Engineering a nanobody against a bacterial PIN domain-containing protein

The target, a bacterial PIN domain-containing protein: MRDKVFLDTNVIVYLFDKSEDKKHKTAKELFNKCVLERELFISAQVINEFVVIASQKIKNPLSLEEIKKRIAFLSDAAIVVNISLATCNSAINLKSQHKISYWDALIAASALENKCAVLYTEDLHNGLVINDKLSVSNPFL

The starting nanobody, numbered sequentially along its chain: QVQLQESGGGLVQAGGSLRLSCAASGSVPKITLAGWYRQAPGKQREFVAISLVDFAFYAGSVKGRFTISRDNAKNTVYLQMNSLEPEDTAVYYCNVLSNRRFYWGQGTQVTVSA

Computed backbone of the complex, before any changes:
Amino acid sequence: MRDKVFLDTNVIVYLFDKSEDKKHKTAKELFNKCVLERELFISAQVINEFVVIASQKIKNPLSLEEIKKRIAFLSDAAIVVNISLATCNSAINLKSQHKISYWDALIAASALENKCAVLYTEDLHNGLVINDKLSVSNPFL
Amino acid sequence: QVQLQESGGGLVQAGGSLRLSCAASGSVPKITLAGWYRQAPGKQREFVAISLVDFAFYAGSVKGRFTISRDNAKNTVYLQMNSLEPEDTAVYYCNVLSNRRFYWGQGTQVTVSA
């Protein structure tokens, strides 16, 4: 059985943002490795954050039409999971336990709920293990 | 059931060009990602090129020399390889992502002589 991996929003943004040359290259290599070897997960939160960041905040913003095409690609390449009240309650507990932002805790809760082994993100402490089940890895170090 | 068949490989002199084709057969849903990978003897399979609908990635070693394209009407993926070098010698594999499944071809040999 292939390991389940969860990609945080910053990985997805770098995948499509050519202006961050080194991080764009790293995100491409990670994505291609996951395609070959892993089962790939993201959540509705990742999609929502991607829409805002890619349309407004990156150096060369994407049009909404371009963003729709990327979302269609992501939904075919990855399992896009919903966020429920249970997910939010789990995130509150993780925030208390690990002293992380609520939004990071919600990403981690989604990954745990779907039994992911690895969460790839720039924003959490590299090497953190959550609930003895989820390893956090920063691919950009 | 989708089956992929590569063609267009062969022996070519350094500086030459080849065009690889990868034809998909069977009932073919939309291809959301198409790619080429290569494997030289004794090495791991490595990324060459990937095409999304309106966006393409290339390995640094082939950027500017190779171009991925596709013809969705024919369910065919292409790799145009120009300015070939001996280090491009490898078995080239295509893959496609369709309906959340990856499909791989059998590979075609490309050999570039000095």
């Amino acid at each position: 059985m292939r390991d389940k991996v969860f990609l945080d929003t910053n990985v997805i943004v770098y995948l499509f943002d050519k202006s961050e040359d080194k991080k764009h290259k790293t995100a491409k290599e990670l994505f291609n490795k996951c395609v070959l070897e892993r089962e790939l997960f993201i959540s509705a939160q990742v999609i929502n954050e991607f829409v805002v960041i890619a349309s407004q905040k990156i150096k060369n913003p994407l049009s909404l039409e371009e963003i729709k095409k990327r979302i269609a690609f992501l939904s075919d390449a990855a399992i896009v999971v919903n966020i429920s009240l249970a997910t939010c309650n789990s995130a509150i507990n993780l925030k208390s336990q690990h002293k992380i932002s609520y939004w990071d805790a919600l990403i981690a809760a989604s990954a745990l709920e779907n039994k992911c082994a690895v969460l790839y993100t720039e924003d959490l402490h590299n090497g953190l293990v959550i609930n003895d089940k989820l390893s956090v890895s920063n691919p950009f170090l | 059931q989708v089956q992929l068949q590569e063609s267009g490989g062969g022996l070519v002199q350094a500086g030459g060009s080849l065009r690889l084709s990868c034809a998909a057969s069977g009932s073919v849903p939309k291809i959301t990602l198409a790619g080429w990978y290569r494997q030289a003897p004794g090495k791991q399979r490595e990324f060459v090129a990937i095409s999304l609908v309106d966006f393409a990635f290339y390995a640094g070693s082939v950027k500017g020399r190779f171009t991925i394209s596709r013809d969705n009407a024919k369910n065919t993926v292409y790799l145009q390889m120009n300015s070939l070098e001996p280090e491009d010698t490898a078995v080239y594999y295509c893959n496609v992502l369709s309906n959340r499944r990856f499909y791989w071809g059998q590979g075609t040999q490309v050999t570039v002589s000095a």

All structures and binding effects described here were inferred by computation rather than observed.

The first mutant, R100W in CDR3 of the binder, showed a predicted loss in affinity. It exchanged a flexible, positive side chain for a bulky aromatic one. Neither version could be placed reliably on the target, so no contacts could explain the loss. The starting design remained the reference, the best design so far and the parent of the next mutant.

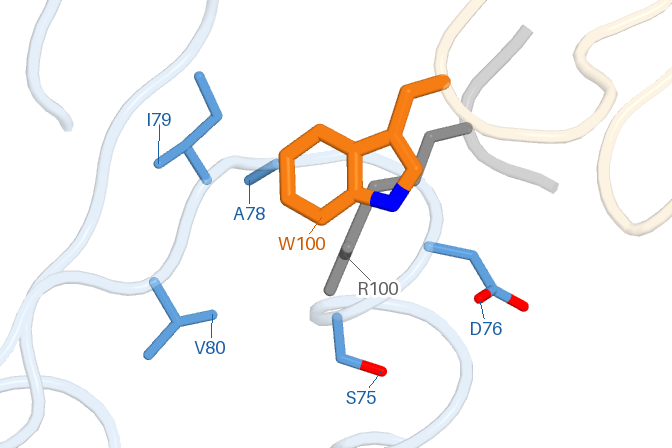
R100W near target S75, D76, A78 and I79, with the old side chain gray, the new one orange and target residues blue. Only one of the repeated predictions is pictured each time, with dashes for its possible hydrogen bonds; some don't hold up in repeat predictions, and the text doesn't count them.

Following F102V, also in CDR3, the binder was expected to hold the target more tightly. The model now gave a credible binding arrangement, with the valine resting against target L36. A compact aliphatic group may have suited this hydrophobic spot better than a ring, although there were no trustworthy phenylalanine contacts to compare. This mutant became the reference.

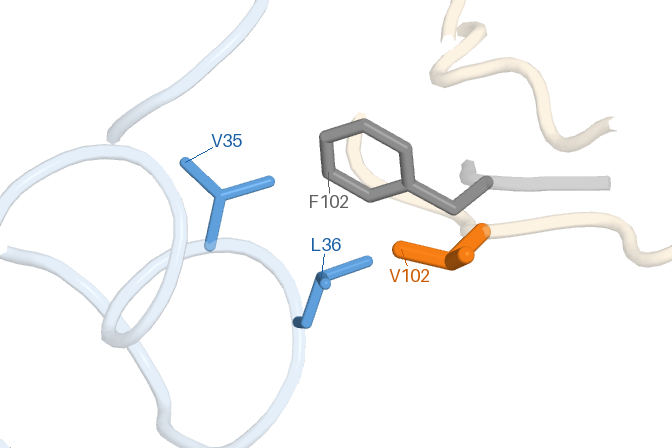
F102V with target V35 and L36.

For predicted binding, T32Y in CDR1 was highly beneficial. Threonine had touched target F73 and D76 and formed a hydrogen bond to D76. Tyrosine gave up that bond but lay across A72 as well as F73 and D76. Elsewhere, binder L33 met target V35, binder L52 met target F16, and binder N99 gained a backbone hydrogen bond to target D76, while binder R100 lost its bond to the backbone of target S75. The broad ring probably covered the helix better and helped seat the neighboring loops. T32Y was carried forward with F102V.

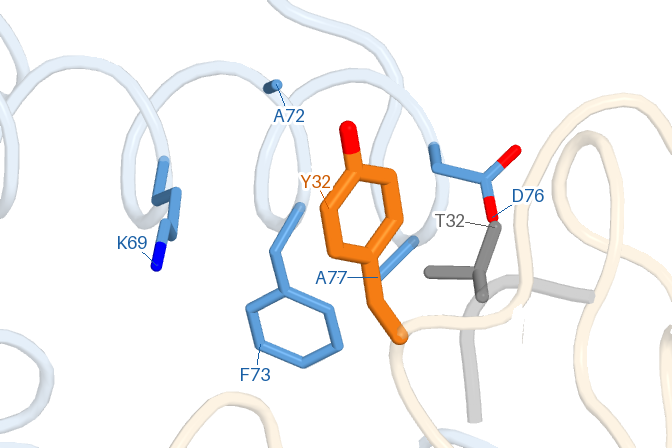
T32Y with target A72, F73 and D76.

The V102W mutant lost affinity in the prediction. Tryptophan kept the valine's contacts with target V35 and L36 and added a hydrogen bond to the V35 backbone, but binder L97 came away from V35. A new contact between binder L52 and target F31 did not make up the difference. With both phenylalanine and tryptophan trailing valine, the site seemed to have little use for aromatic bulk. V102 was retained.

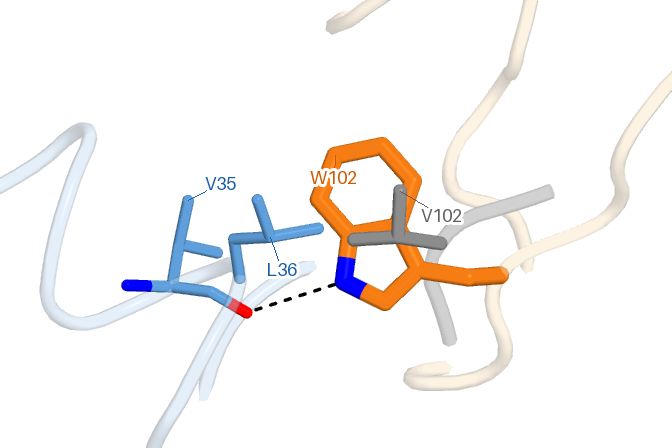
V102W beside target V35 and L36.

After F57D in CDR2, the binder was predicted to bind about as tightly as the reference. Phenylalanine had leaned against target K28, whereas aspartate formed a salt bridge with it. Lysine offers both a hydrocarbon stem and a charged tip, and one kind of interaction apparently compensated for the other. The edit was not adopted.

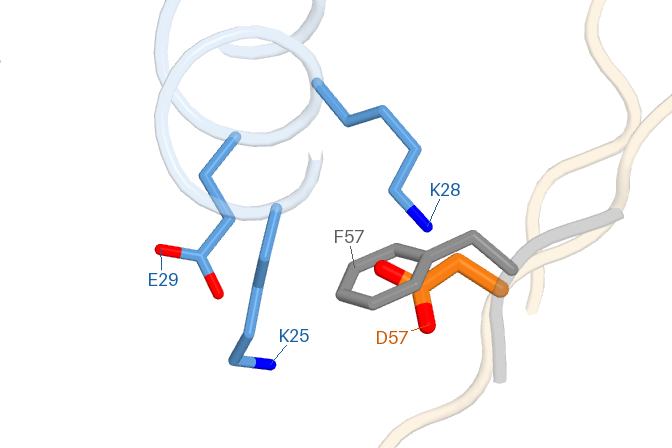
F57D with target K25, K28 and E29.

For modelled binding, N99K in CDR3 was inconsequential. Asparagine and lysine each made a backbone hydrogen bond to target D76. A bond made by the main chain can survive a change of side chain, which probably explained the tolerance. The reference kept N99.

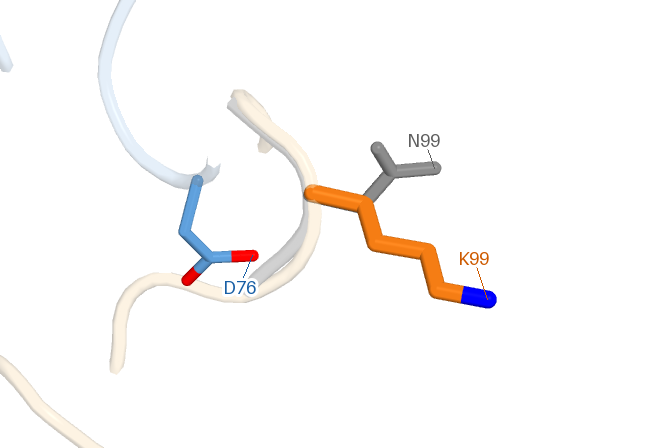
N99K beside target D76.

The computed verdict on V53E in CDR2 was a severely impaired binder. Valine had sat against target F73, and with glutamate the nanobody no longer had a dependable placement on the target. A likely cause was the cost of stripping water from a carboxylate to press it against an aromatic ring. V53 stayed.

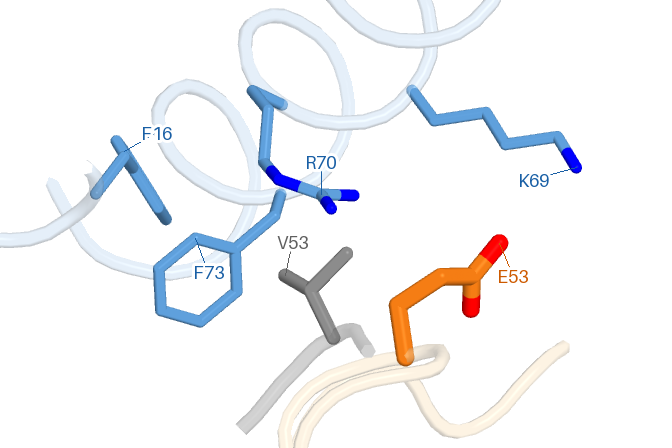
V53E among target F16, K69, R70 and F73.

The Y32R mutant showed a large loss in predicted affinity. Arginine still reached target A72 and F73 but lost the tyrosine's contact with D76, forming no salt bridge despite the opposite charges. Binder L33 also separated from target V35, a contact that had arrived with Y32. Taken with the threonine result, this suggested that the position depended on the shape of a broad ring. Y32 was kept.

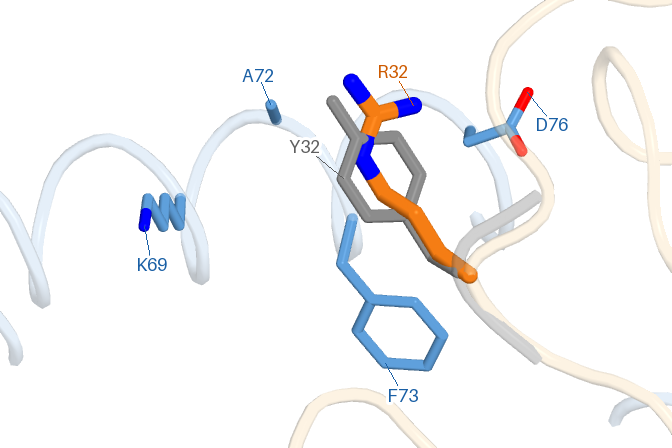
Y32R with target K69, A72, F73 and D76.

Following F55H in CDR2, the binder was expected to hold the target about as well as before. Phenylalanine had contacted target F16, K18 and H24, while histidine lay against K18 and K28. This partly polar patch seemed able to accommodate either ring. The reference was unchanged.

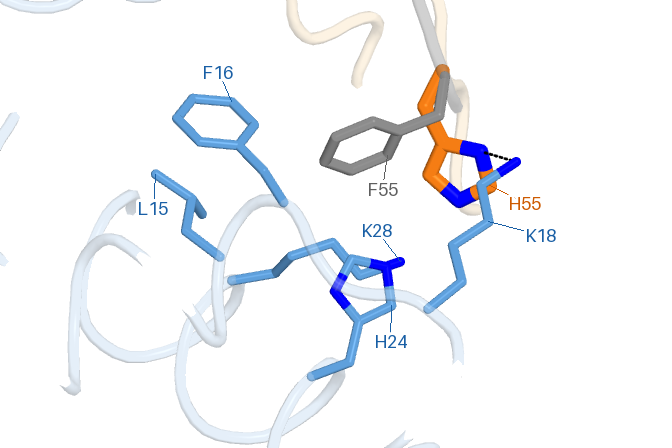
F55H among target F16, K18, H24 and K28.

For predicted binding, F57W was a large benefit. Tryptophan rested against target K28 just as phenylalanine had, so the contact partner alone did not explain the gain. The larger indole may have covered more of the lysine's stem or interacted more favorably with its positive charge. F57W joined T32Y/F102V in the reference.

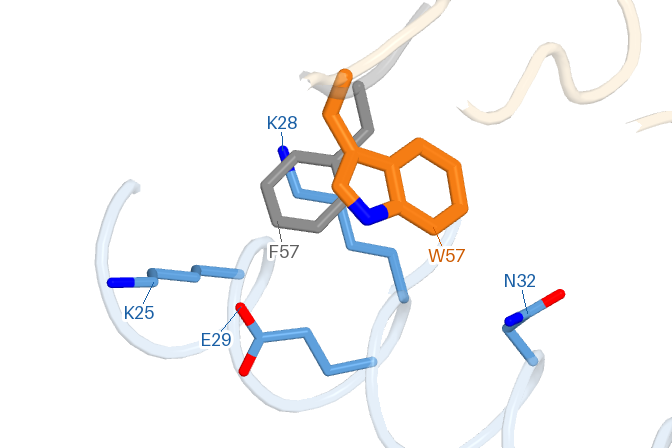
F57W with target K25, K28, E29 and N32.

The S98Q mutant, edited in CDR3, was judged an equivalent binder in the prediction. Serine only grazed target D76, and the longer glutamine did no more. Neither side chain appeared to contribute much to the interface, and S98 was left in place.

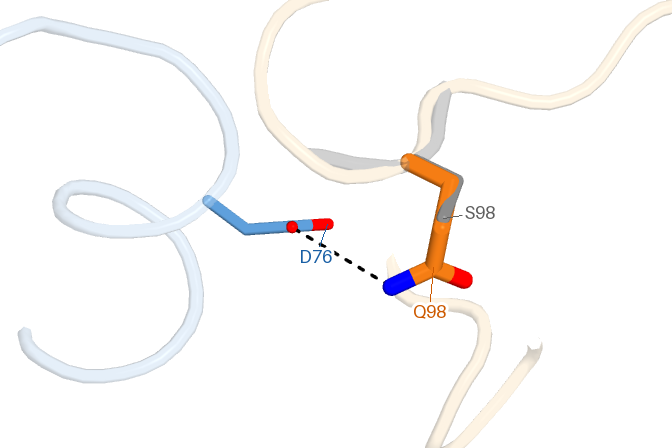
S98Q near target D76.

The L33M mutant, edited in CDR1, showed essentially no change in computed affinity. Leucine had bridged target V35 and F73. Methionine kept F73 and exchanged V35 for F31 and N32, so a flexible hydrophobic chain of similar size seemed to fill the space comparably. The reference kept L33.

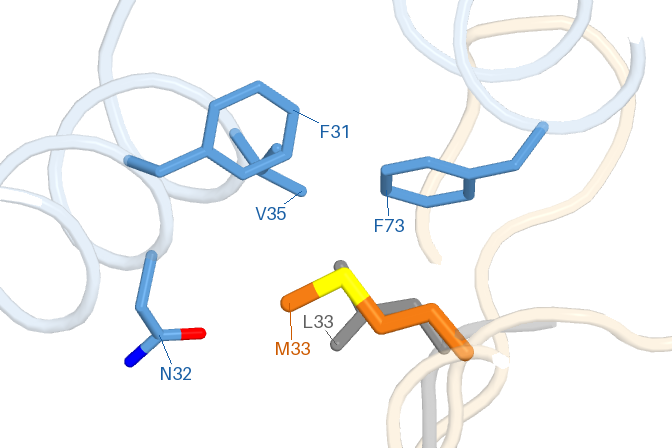
L33M among target F31, N32, V35 and F73.

Following W57K, the binder was predicted to bind much less tightly. Lysine touched target E29 as well as the tryptophan's partner K28, and binder D54 gained a salt bridge to target K69, but binder L52 lost target F16. The edit removed the indole and set a positive charge beside K28, and both changes may have been costly. Rings and aspartate can each pair favorably with a lysine, whereas a second lysine tends to repel it. W57 was retained.

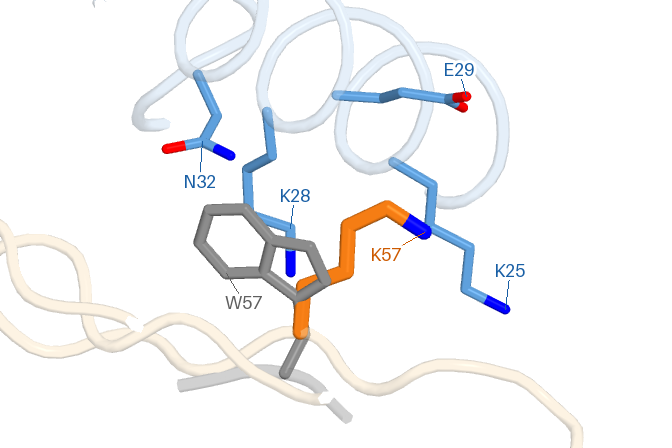
W57K near target K25, K28 and E29.

For modelled binding, L52H in CDR2 was very harmful. Leucine had nestled against target F16 and F73. Histidine left F16 to lie against A72, F73 and D76, with a hydrogen bond to D76, and the nanobody shifted on the target. Binder F47 now met target N32, binder F55 met target R70, and binder D54 formed a salt bridge with target K69. However, binder Y32 lost target A72 and F73, and binder L33 lost target V35. The new interactions apparently could not replace that hydrophobic packing, and L52 stayed.

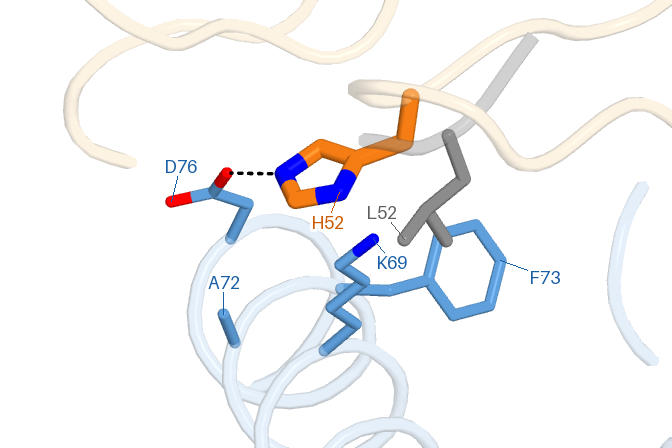
L52H with target K69, A72, F73 and D76, the old binder superimposed on the new pose.

The predicted verdict on R100E was a greatly impaired binder. The main-chain hydrogen bond with target D76 survived, but where arginine had stretched along target A77, A78 and I79, glutamate touched only A78. It also brought a negative charge near D76. Since tryptophan had also fallen short in the starting design, arginine's combination of reach, flexibility and positive charge probably mattered. R100 was kept.

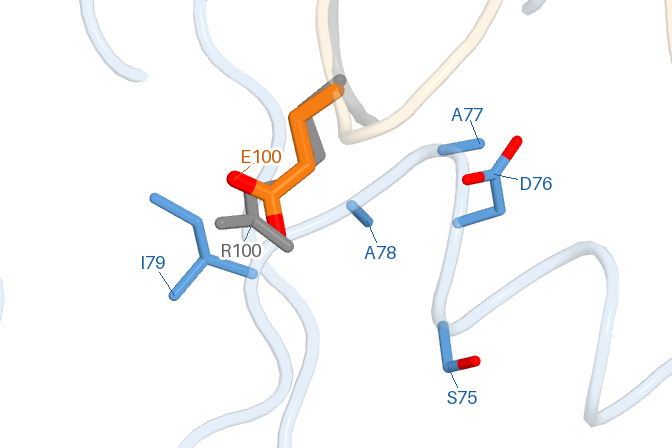
R100E with target D76, A77, A78 and I79.

The L33T mutant suffered a large loss in computed affinity. Threonine held on to target F73 but lost V35, and a new contact between binder W104 and target L36 did not compensate. Methionine had also given up V35 but had found other partners, which threonine was probably too short and polar to do. The edit was discarded.

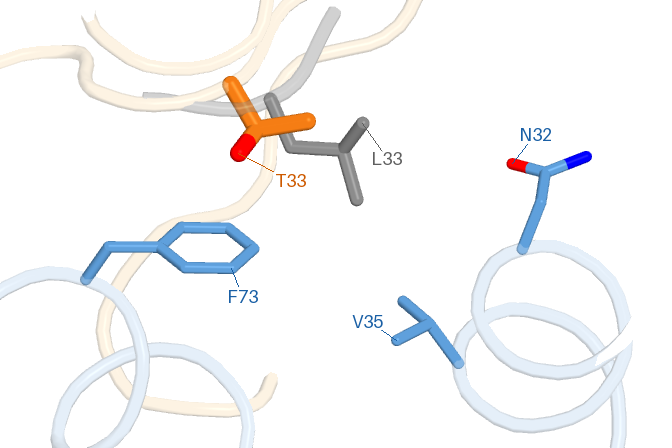
L33T with target N32, V35 and F73.

The best design overall was T32Y/F57W/F102V, which had a confidently modelled interface and was predicted to bind far better than the starting nanobody.

Its sequence: QVQLQESGGGLVQAGGSLRLSCAASGSVPKIYLAGWYRQAPGKQREFVAISLVDFAWYAGSVKGRFTISRDNAKNTVYLQMNSLEPEDTAVYYCNVLSNRRVYWGQGTQVTVSA

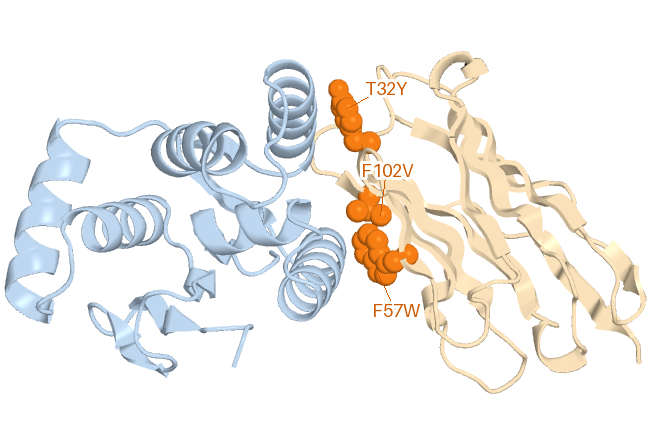
The whole final complex, with the target pale blue, the binder pale orange and the side chains of T32Y/F57W/F102V as orange spheres.

The predictions favored a binder that surrounded target F73 with aromatic and aliphatic side chains. On the binder, this meant tyrosine at 32, leucine or methionine at 33, leucine at 52 and valine at 53. Around that center they favored tryptophan at 57 against target K28, a compact valine at 102 against target V35 and L36, and arginine at 100 along target A77 to I79, with backbone hydrogen bonds tying CDR3 to target D76. Binder positions 55, 98 and 99 tolerated the edits tried. The final model also included a hydrogen bond from binder Y37 to target N32, a salt bridge from binder D54 to target R70, and packing by binder I50 and L97, although none of these positions was varied.

The predictions disfavored charged or polar replacements for the binder's aliphatic residues at 33, 52 and 53, threonine or arginine at 32, lysine at 57, glutamate or tryptophan at 100, and large rings at 102. Against this target, they favored preserving close hydrophobic packing over gaining a hydrogen bond or salt bridge at its expense.